The target was a DUF4160 domain-containing protein from Campylobacterota. Its site comprised one face of a helix together with neighbouring strand and loop residues.

Target sequence: MPEISRFYRIRITIYFDDHPPSHFHAQYAEHEALFSIKDGEMTNGNLPNTAKKLVKKWYKLQKENILNAWEHIQNDEVFEKVPPLD

Starting minibinder, 91 residues: SEEERERRAEELMEAFRRAIEELGAPIDVSDILLDLAESIVALLLQGRDEEALRKIRDFISIFEEDEGDDSPDTQIMVRVLRAFERDIEAQ

The target's helical stretch from Asn49 to Lys60 presented Thr50, Leu54 and several lysines, with Tyr8, Arg9, Tyr28 and Asp86 nearby. All structures and outcomes here were computed predictions, unsupported by any binding measurement. Each variant was built from, and compared with, the incumbent, the best design so far. Residues below belong to the binder unless assigned to the target.

## Variant 1

Asp28Glu/Asp31Pro/Glu65Val/Asp73Arg was less likely to bind, by the model. Positions 31 and 65 gave up salt bridges to target Arg9 and Lys57, and position 28 released target Tyr28 and Pro48. Proline may also have disturbed helix 2.

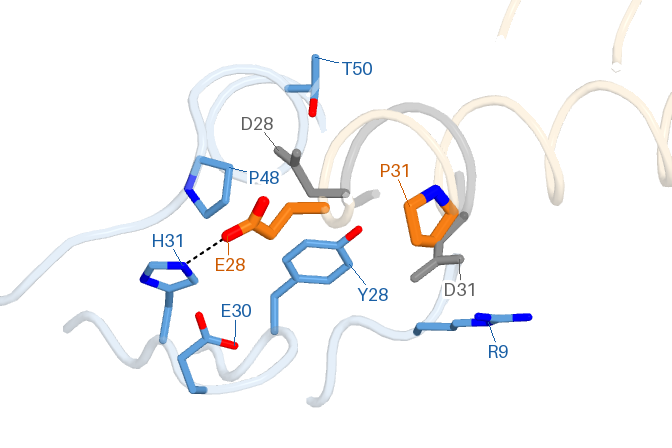
Asp28Glu/Asp31Pro near target Arg9 and Tyr28, with old side chains gray, new ones orange and target residues blue. Each close-up shows one of several predicted models, with close polar atoms joined by dashes; the text goes by what most predictions agree on, which may be fewer bonds.

## Variant 2

With Asp28His/Asp35Arg/Glu65Arg, the modelled interface deteriorated. His28 preserved the aspartate's contacts, but both arginines removed salt bridges, and Arg35 sat beside target Arg9. Added positive charge probably suited this basic surface poorly.

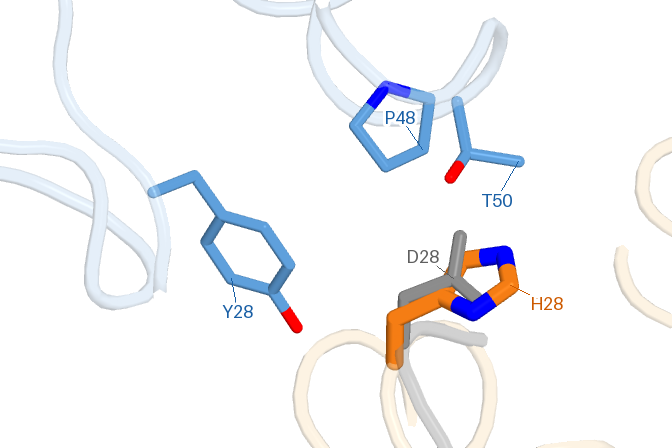
Asp28His beside target Tyr28, Pro48 and Thr50.

## Variant 3

The model rated Asp28Glu/Leu36Asp/Phe59Met far less likely to bind, and it could not be placed reliably. Leu36 and Phe59 had both rested against target Tyr8, so burying a carboxylate there while removing an aromatic ring was a plausible cause.

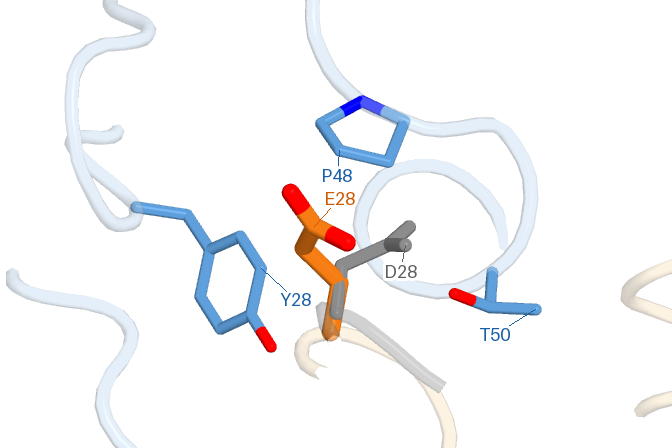
Asp28Glu with target Tyr28, Pro48 and Thr50.

## Variant 4

Asp28Glu/Asp31Glu/Ile32Met/Asp69Leu improved the modelled interface and became the incumbent. In helix 2, Met32 retained contact with target Tyr28, Thr50 and Leu54 and also reached its Ala51. Loop residue Asp69 had lacked a stable partner, whereas Leu69 lay against target Asn49, Lys52 and Lys53, with a backbone hydrogen bond to the asparagine. Glu28 and Glu31 kept their predecessors' polar links. Broader nonpolar contact probably helped, although no swap was isolated.

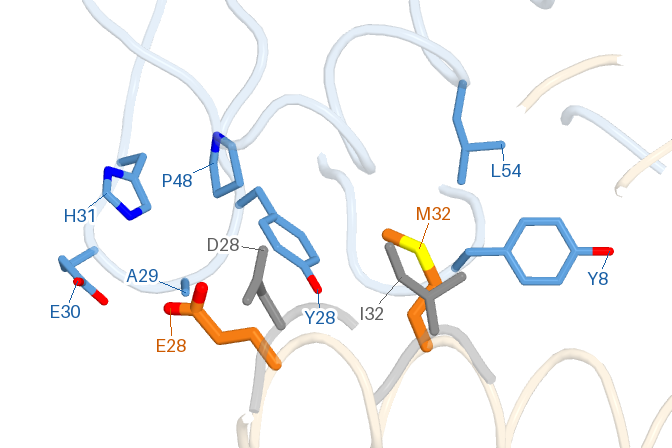
Ile32Met/Asp28Glu among target Tyr28, Ala29, Glu30 and Leu54.

## Variant 5

Leu36Ile/Asp70Asn was more likely to bind, by the model, and both swaps were retained. Position 36 still met target Tyr8, while loop position 70 traded a salt bridge with target Lys53 for a hydrogen bond. These contacts did not explain the gain.

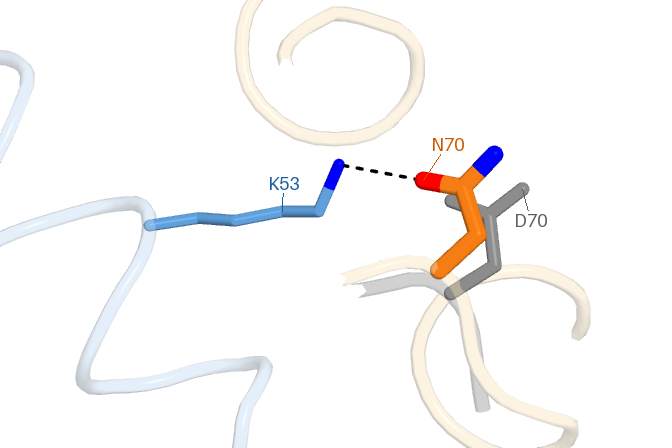
Asp70Asn beside target Lys53.

## Variant 6

The modelled interface improved with Asp35Ala/Glu67Asp/Asp73Gln, which was carried forward. The small Ala35 fitted against target Tyr8 and Arg9, and Glu38 took over the salt bridge that Asp35 had made to that arginine. Asp67, unlike the glutamate, paired with target Lys53, while Gln73 stayed peripheral. Closer packing and rearranged charge pairs may both have contributed.

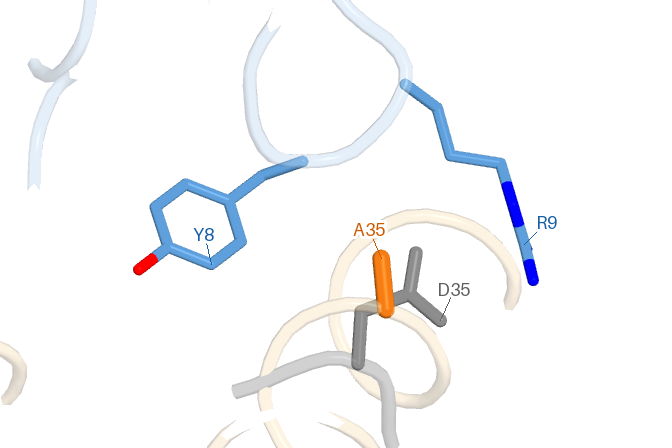
Asp35Ala next to target Tyr8 and Arg9.

## Variant 7

Glu28Gln/Ser39Tyr/Lys55Arg was far less likely to bind, by the model. In helix 3, Lys55 had hydrogen-bonded to target Tyr8 and formed a salt bridge with target Asp86; arginine kept neither bond. The bulky Tyr39 met target Tyr8 and may have shifted the binder, since backbone hydrogen bonds at 62, 63 and 69 disappeared.

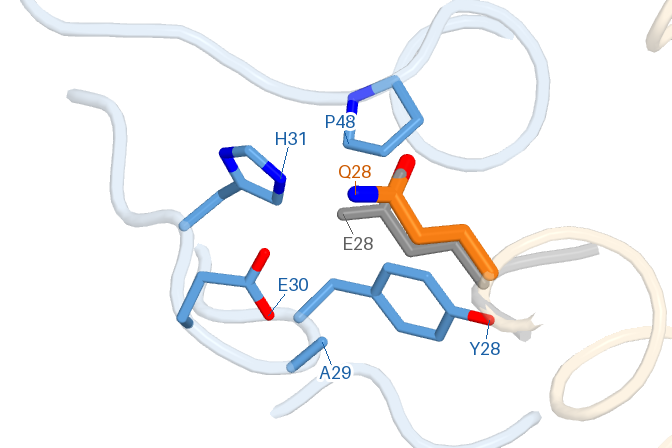
Glu28Gln near target Tyr28, His31 and Pro48.

## Variant 8

Ala37Gly/Ser71Asp left the modelled interface about as good as before and was not adopted. Position 37 remained off the target, and Asp71 gained a hydrogen bond to target Asn49. The Glu38 salt bridge to target Arg9 lapsed, suggesting that it was dispensable or its loss was offset.

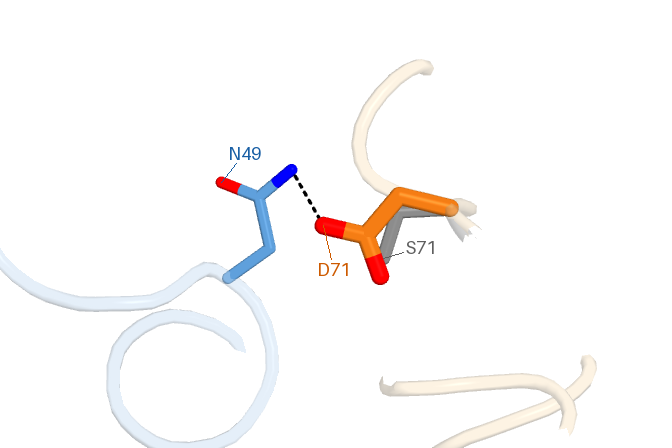
Ser71Asp beside target Asn49.

## Variant 9

Under Ala35Ser/Glu64Val/Glu65Asp/Leu69Ile, the modelled interface deteriorated sharply. Ser35 kept alanine's partners, but Ile69 only grazed target Lys53, where leucine had spanned target Asn49, Lys52, Lys53 and Lys56. Positions 62, 65 and 67 also lost polar links to target Lys53, suggesting that the loop had loosened.

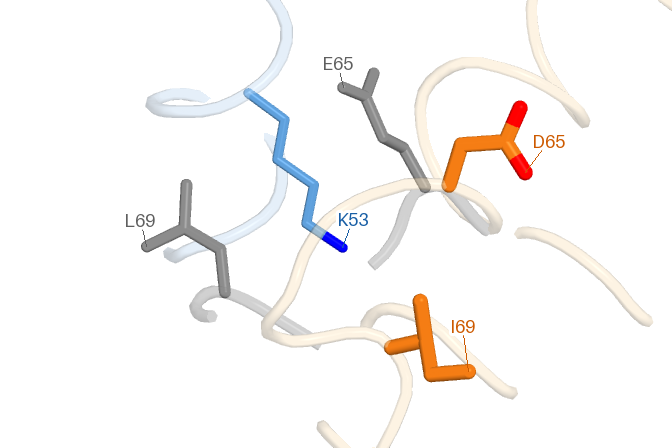
Leu69Ile/Glu65Asp near target Lys53, with the old binder laid onto the new pose.

## Variant 10

By the model, Glu28Thr/Ile62Gln was less likely to bind. The shorter Thr28 lost the hydrogen bond to target His31. In helix 3, Gln62 bonded to the backbone of target Lys53 but abandoned isoleucine's contact with target Leu54, probably a poor trade on a hydrophobic patch.

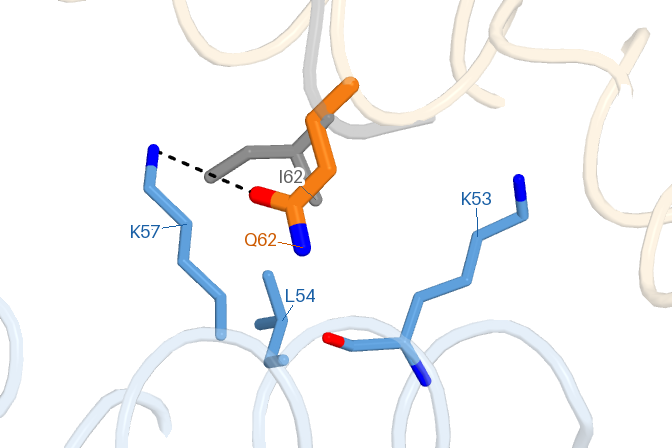
Ile62Gln with target Lys53, Leu54 and Lys57.

## Variant 11

Ile62Val/Glu64Ala/Ser71Asp caused the modelled interface to deteriorate. One carbon smaller, Val62 no longer reached target Leu54, while positions 64 and 71 made little or no contact. Asp67 lost its salt bridge, and a new one between Asp58 and target Lys57 apparently did not compensate.

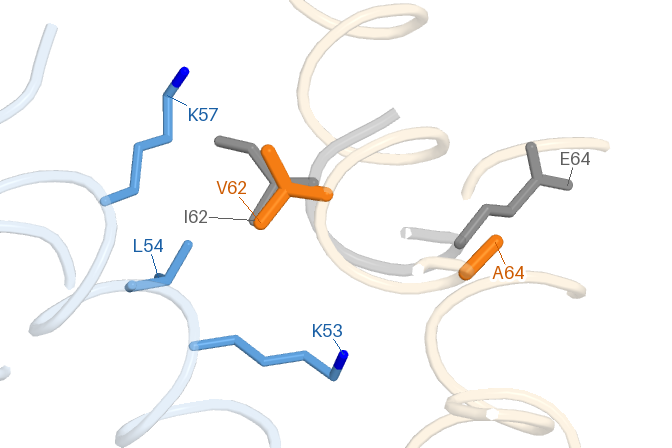
Ile62Val/Glu64Ala near target Lys53, Leu54 and Lys57.

## Variant 12

Glu28Lys/Glu31Gln/Met32Arg/Ser71Lys was much less likely to bind, by the model, and yielded no dependable complex. Met32 had nestled among target Ile10, Tyr28, Thr50, Ala51 and Leu54. Arginine would put charge into that largely nonpolar pocket, and the lysines may have added repulsion.

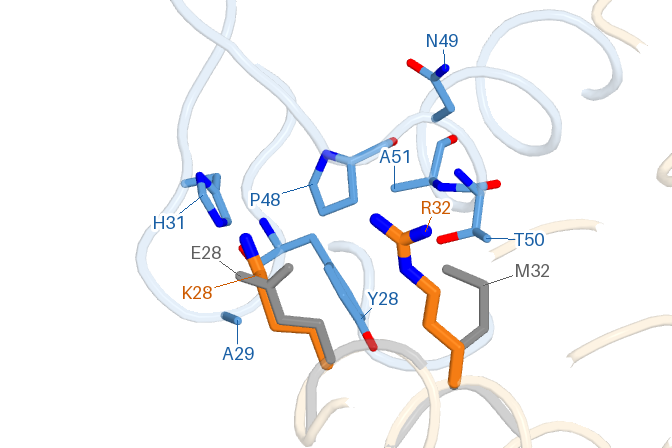
Met32Arg/Glu28Lys laid onto the earlier design's pose, near target Tyr28, Thr50 and Ala51.

## Variant 13

The modelled interface deteriorated with Phe63Met/Glu65Gly/Leu69Val. Met63 still met target Thr50 and Leu54 but stopped pressing against target Lys53, and Val69 disengaged. Gly65 kept its backbone hydrogen bond, so reduced packing was the likelier cause.

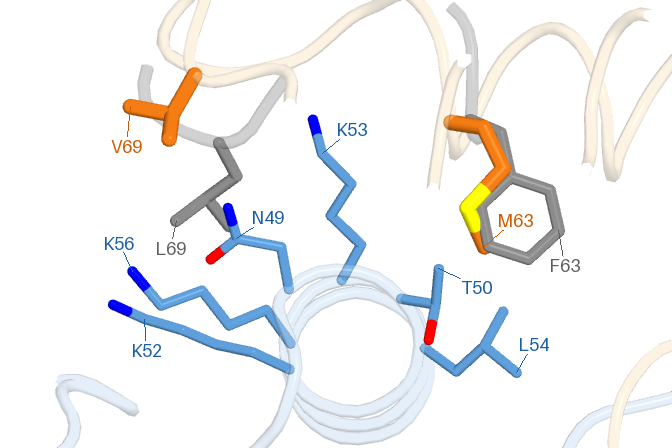
Phe63Met/Leu69Val along target Asn49, Thr50, Lys53 and Leu54.

## Variant 14

Leu43His/Lys55Leu made binding less likely, by the model. Position 43 had no lasting target contact in either form. Leu55 could not reproduce lysine's bonds to target Tyr8 and Asp86, which, together with variant 7, suggested a preference for lysine.

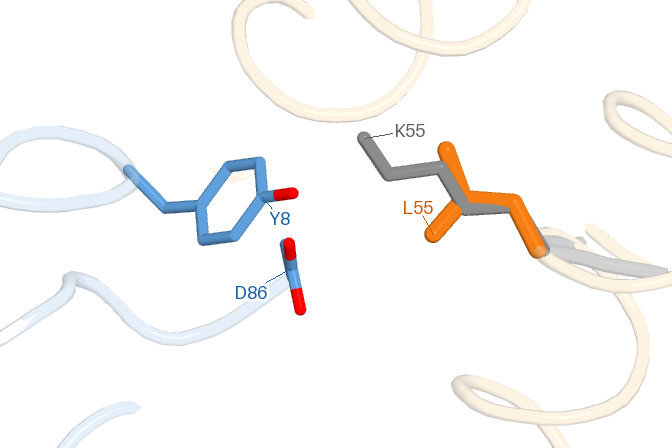
Lys55Leu beside target Tyr8 and Asp86.

## Variant 15

Ile62Ala/Glu64His/Asn70Leu/Met77Asn brought a large deterioration in the modelled interface. Ala62 touched only target Lys57, Leu70 lost the hydrogen bond to target Lys53, and Leu69 left target Asn49. In helix 4, Asn77 replaced nonpolar contact with target Thr50 by a hydrogen bond, apparently too little to balance these losses.

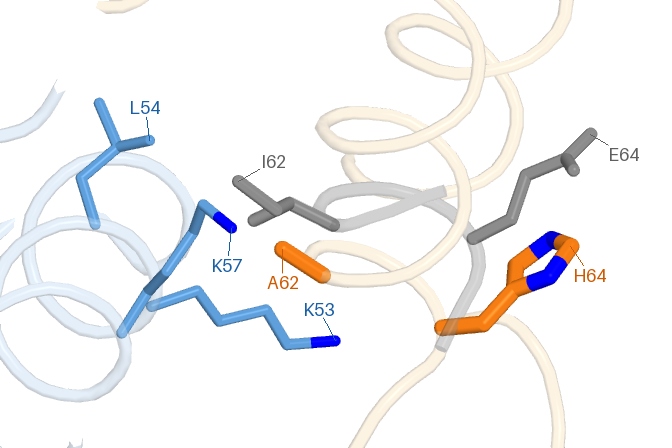
Ile62Ala/Glu64His with target Lys53, Leu54 and Lys57.

## Variant 16

The model found Met32Val/Ile62Asp/Thr74Tyr/Met77Ile far less likely to bind, with no trustworthy bound arrangement. All the replaced residues had contacted the target helix. A carboxylate beside target Leu54, an underfilled pocket at 32 or crowding by Tyr74 could each have contributed.

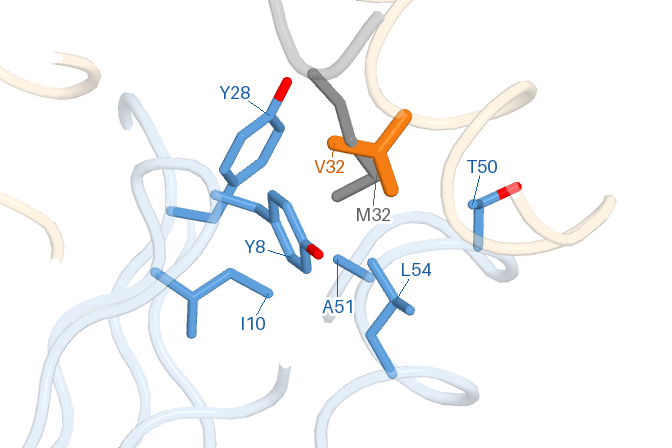
Met32Val among target Ile10, Tyr28, Ala51 and Leu54.

## Variant 17

With Ala35Val/Ile36Leu/Leu69Phe/Asn70Gln, the modelled interface deteriorated markedly. Positions 35 and 36 kept their partners, but Phe69 and Gln70 both lost their hold on the target helix. Like isoleucine and valine, phenylalanine failed to reproduce the Leu69 contacts, suggesting that shape mattered beyond hydrophobicity.

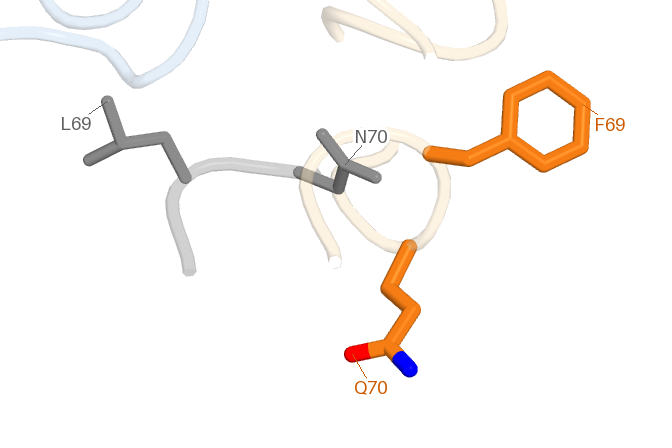
Leu69Phe/Asn70Gln, with the old binder laid onto the new pose.

## Variant 18

Glu28Thr/Met32Val/Ala35Met was far less likely to bind, by the model. Val32 retained only target Tyr28 from methionine's pocket, and Thr28 again lacked the bond to target His31. Met35 kept alanine's neighbours, so the vacated pocket offered the simplest explanation.

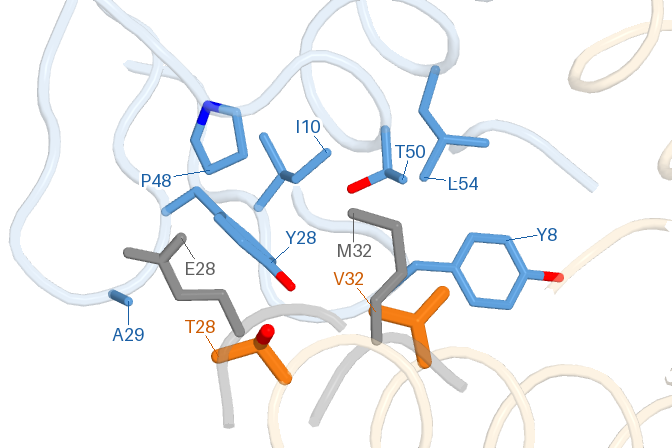
Met32Val/Glu28Thr near target Ile10, Tyr28, Thr50 and Leu54.

## Variant 19

The modelled interface deteriorated greatly with Ile62Val/Glu64Pro. Val62 kept target Lys57 but lost target Lys53 and Leu54, and Phe63 and Leu69 also shed contacts. Position 64 remained marginal, but proline may have distorted the end of helix 3 and the following loop.

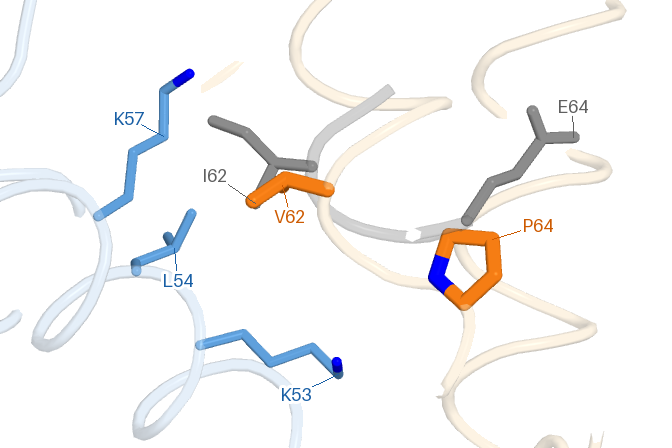
Ile62Val/Glu64Pro beside target Lys53, Leu54 and Lys57.

## Final design and target preferences

Variant 6 was the best overall, combining the swaps of variants 4, 5 and 6. Its interface was confidently predicted, and by the model it was far more likely to bind than the starting design.

Final sequence: SEEERERRAEELMEAFRRAIEELGAPIEVSEMLLAIAESIVALLLQGRDEEALRKIRDFISIFEEDDGLNSPQTQIMVRVLRAFERDIEAQ

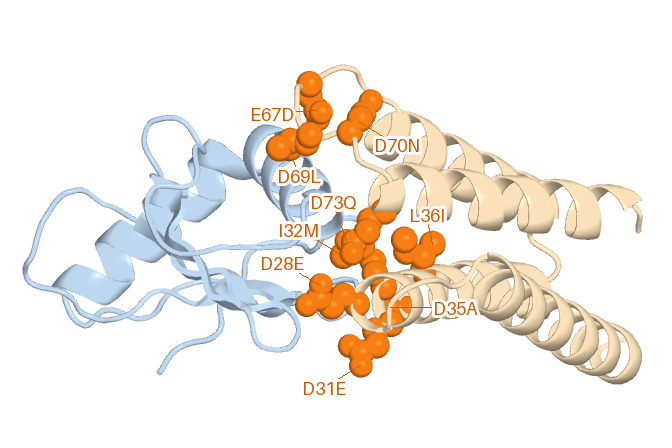
The whole final complex, with the target pale blue, the binder pale orange and side chains that differ from the start as orange spheres.

The predictions favored a closely fitted hydrophobic centre: a long, flexible Met32 in the pocket around target Tyr28 and Leu54, and Phe59, Ile62 and Phe63 covering that same leucine. Small Ala35 and aliphatic Ile36 faced target Tyr8, Thr74 and Met77 met target Thr50, and Leu69 lay along the target's helical lysines.

At the rim, they favored Lys55 for target Tyr8 and Asp86, Glu28 reaching target His31, and acidic or polar loop residues, Asp67 and Asn70, around target Lys53. They disfavored charge at 32, 36 or 62, shorter side chains at 32 or 62, replacement of Leu69, added positive charge near the target's basic residues, and proline within helices. Because swaps always came in groups, each positional preference remained an inference.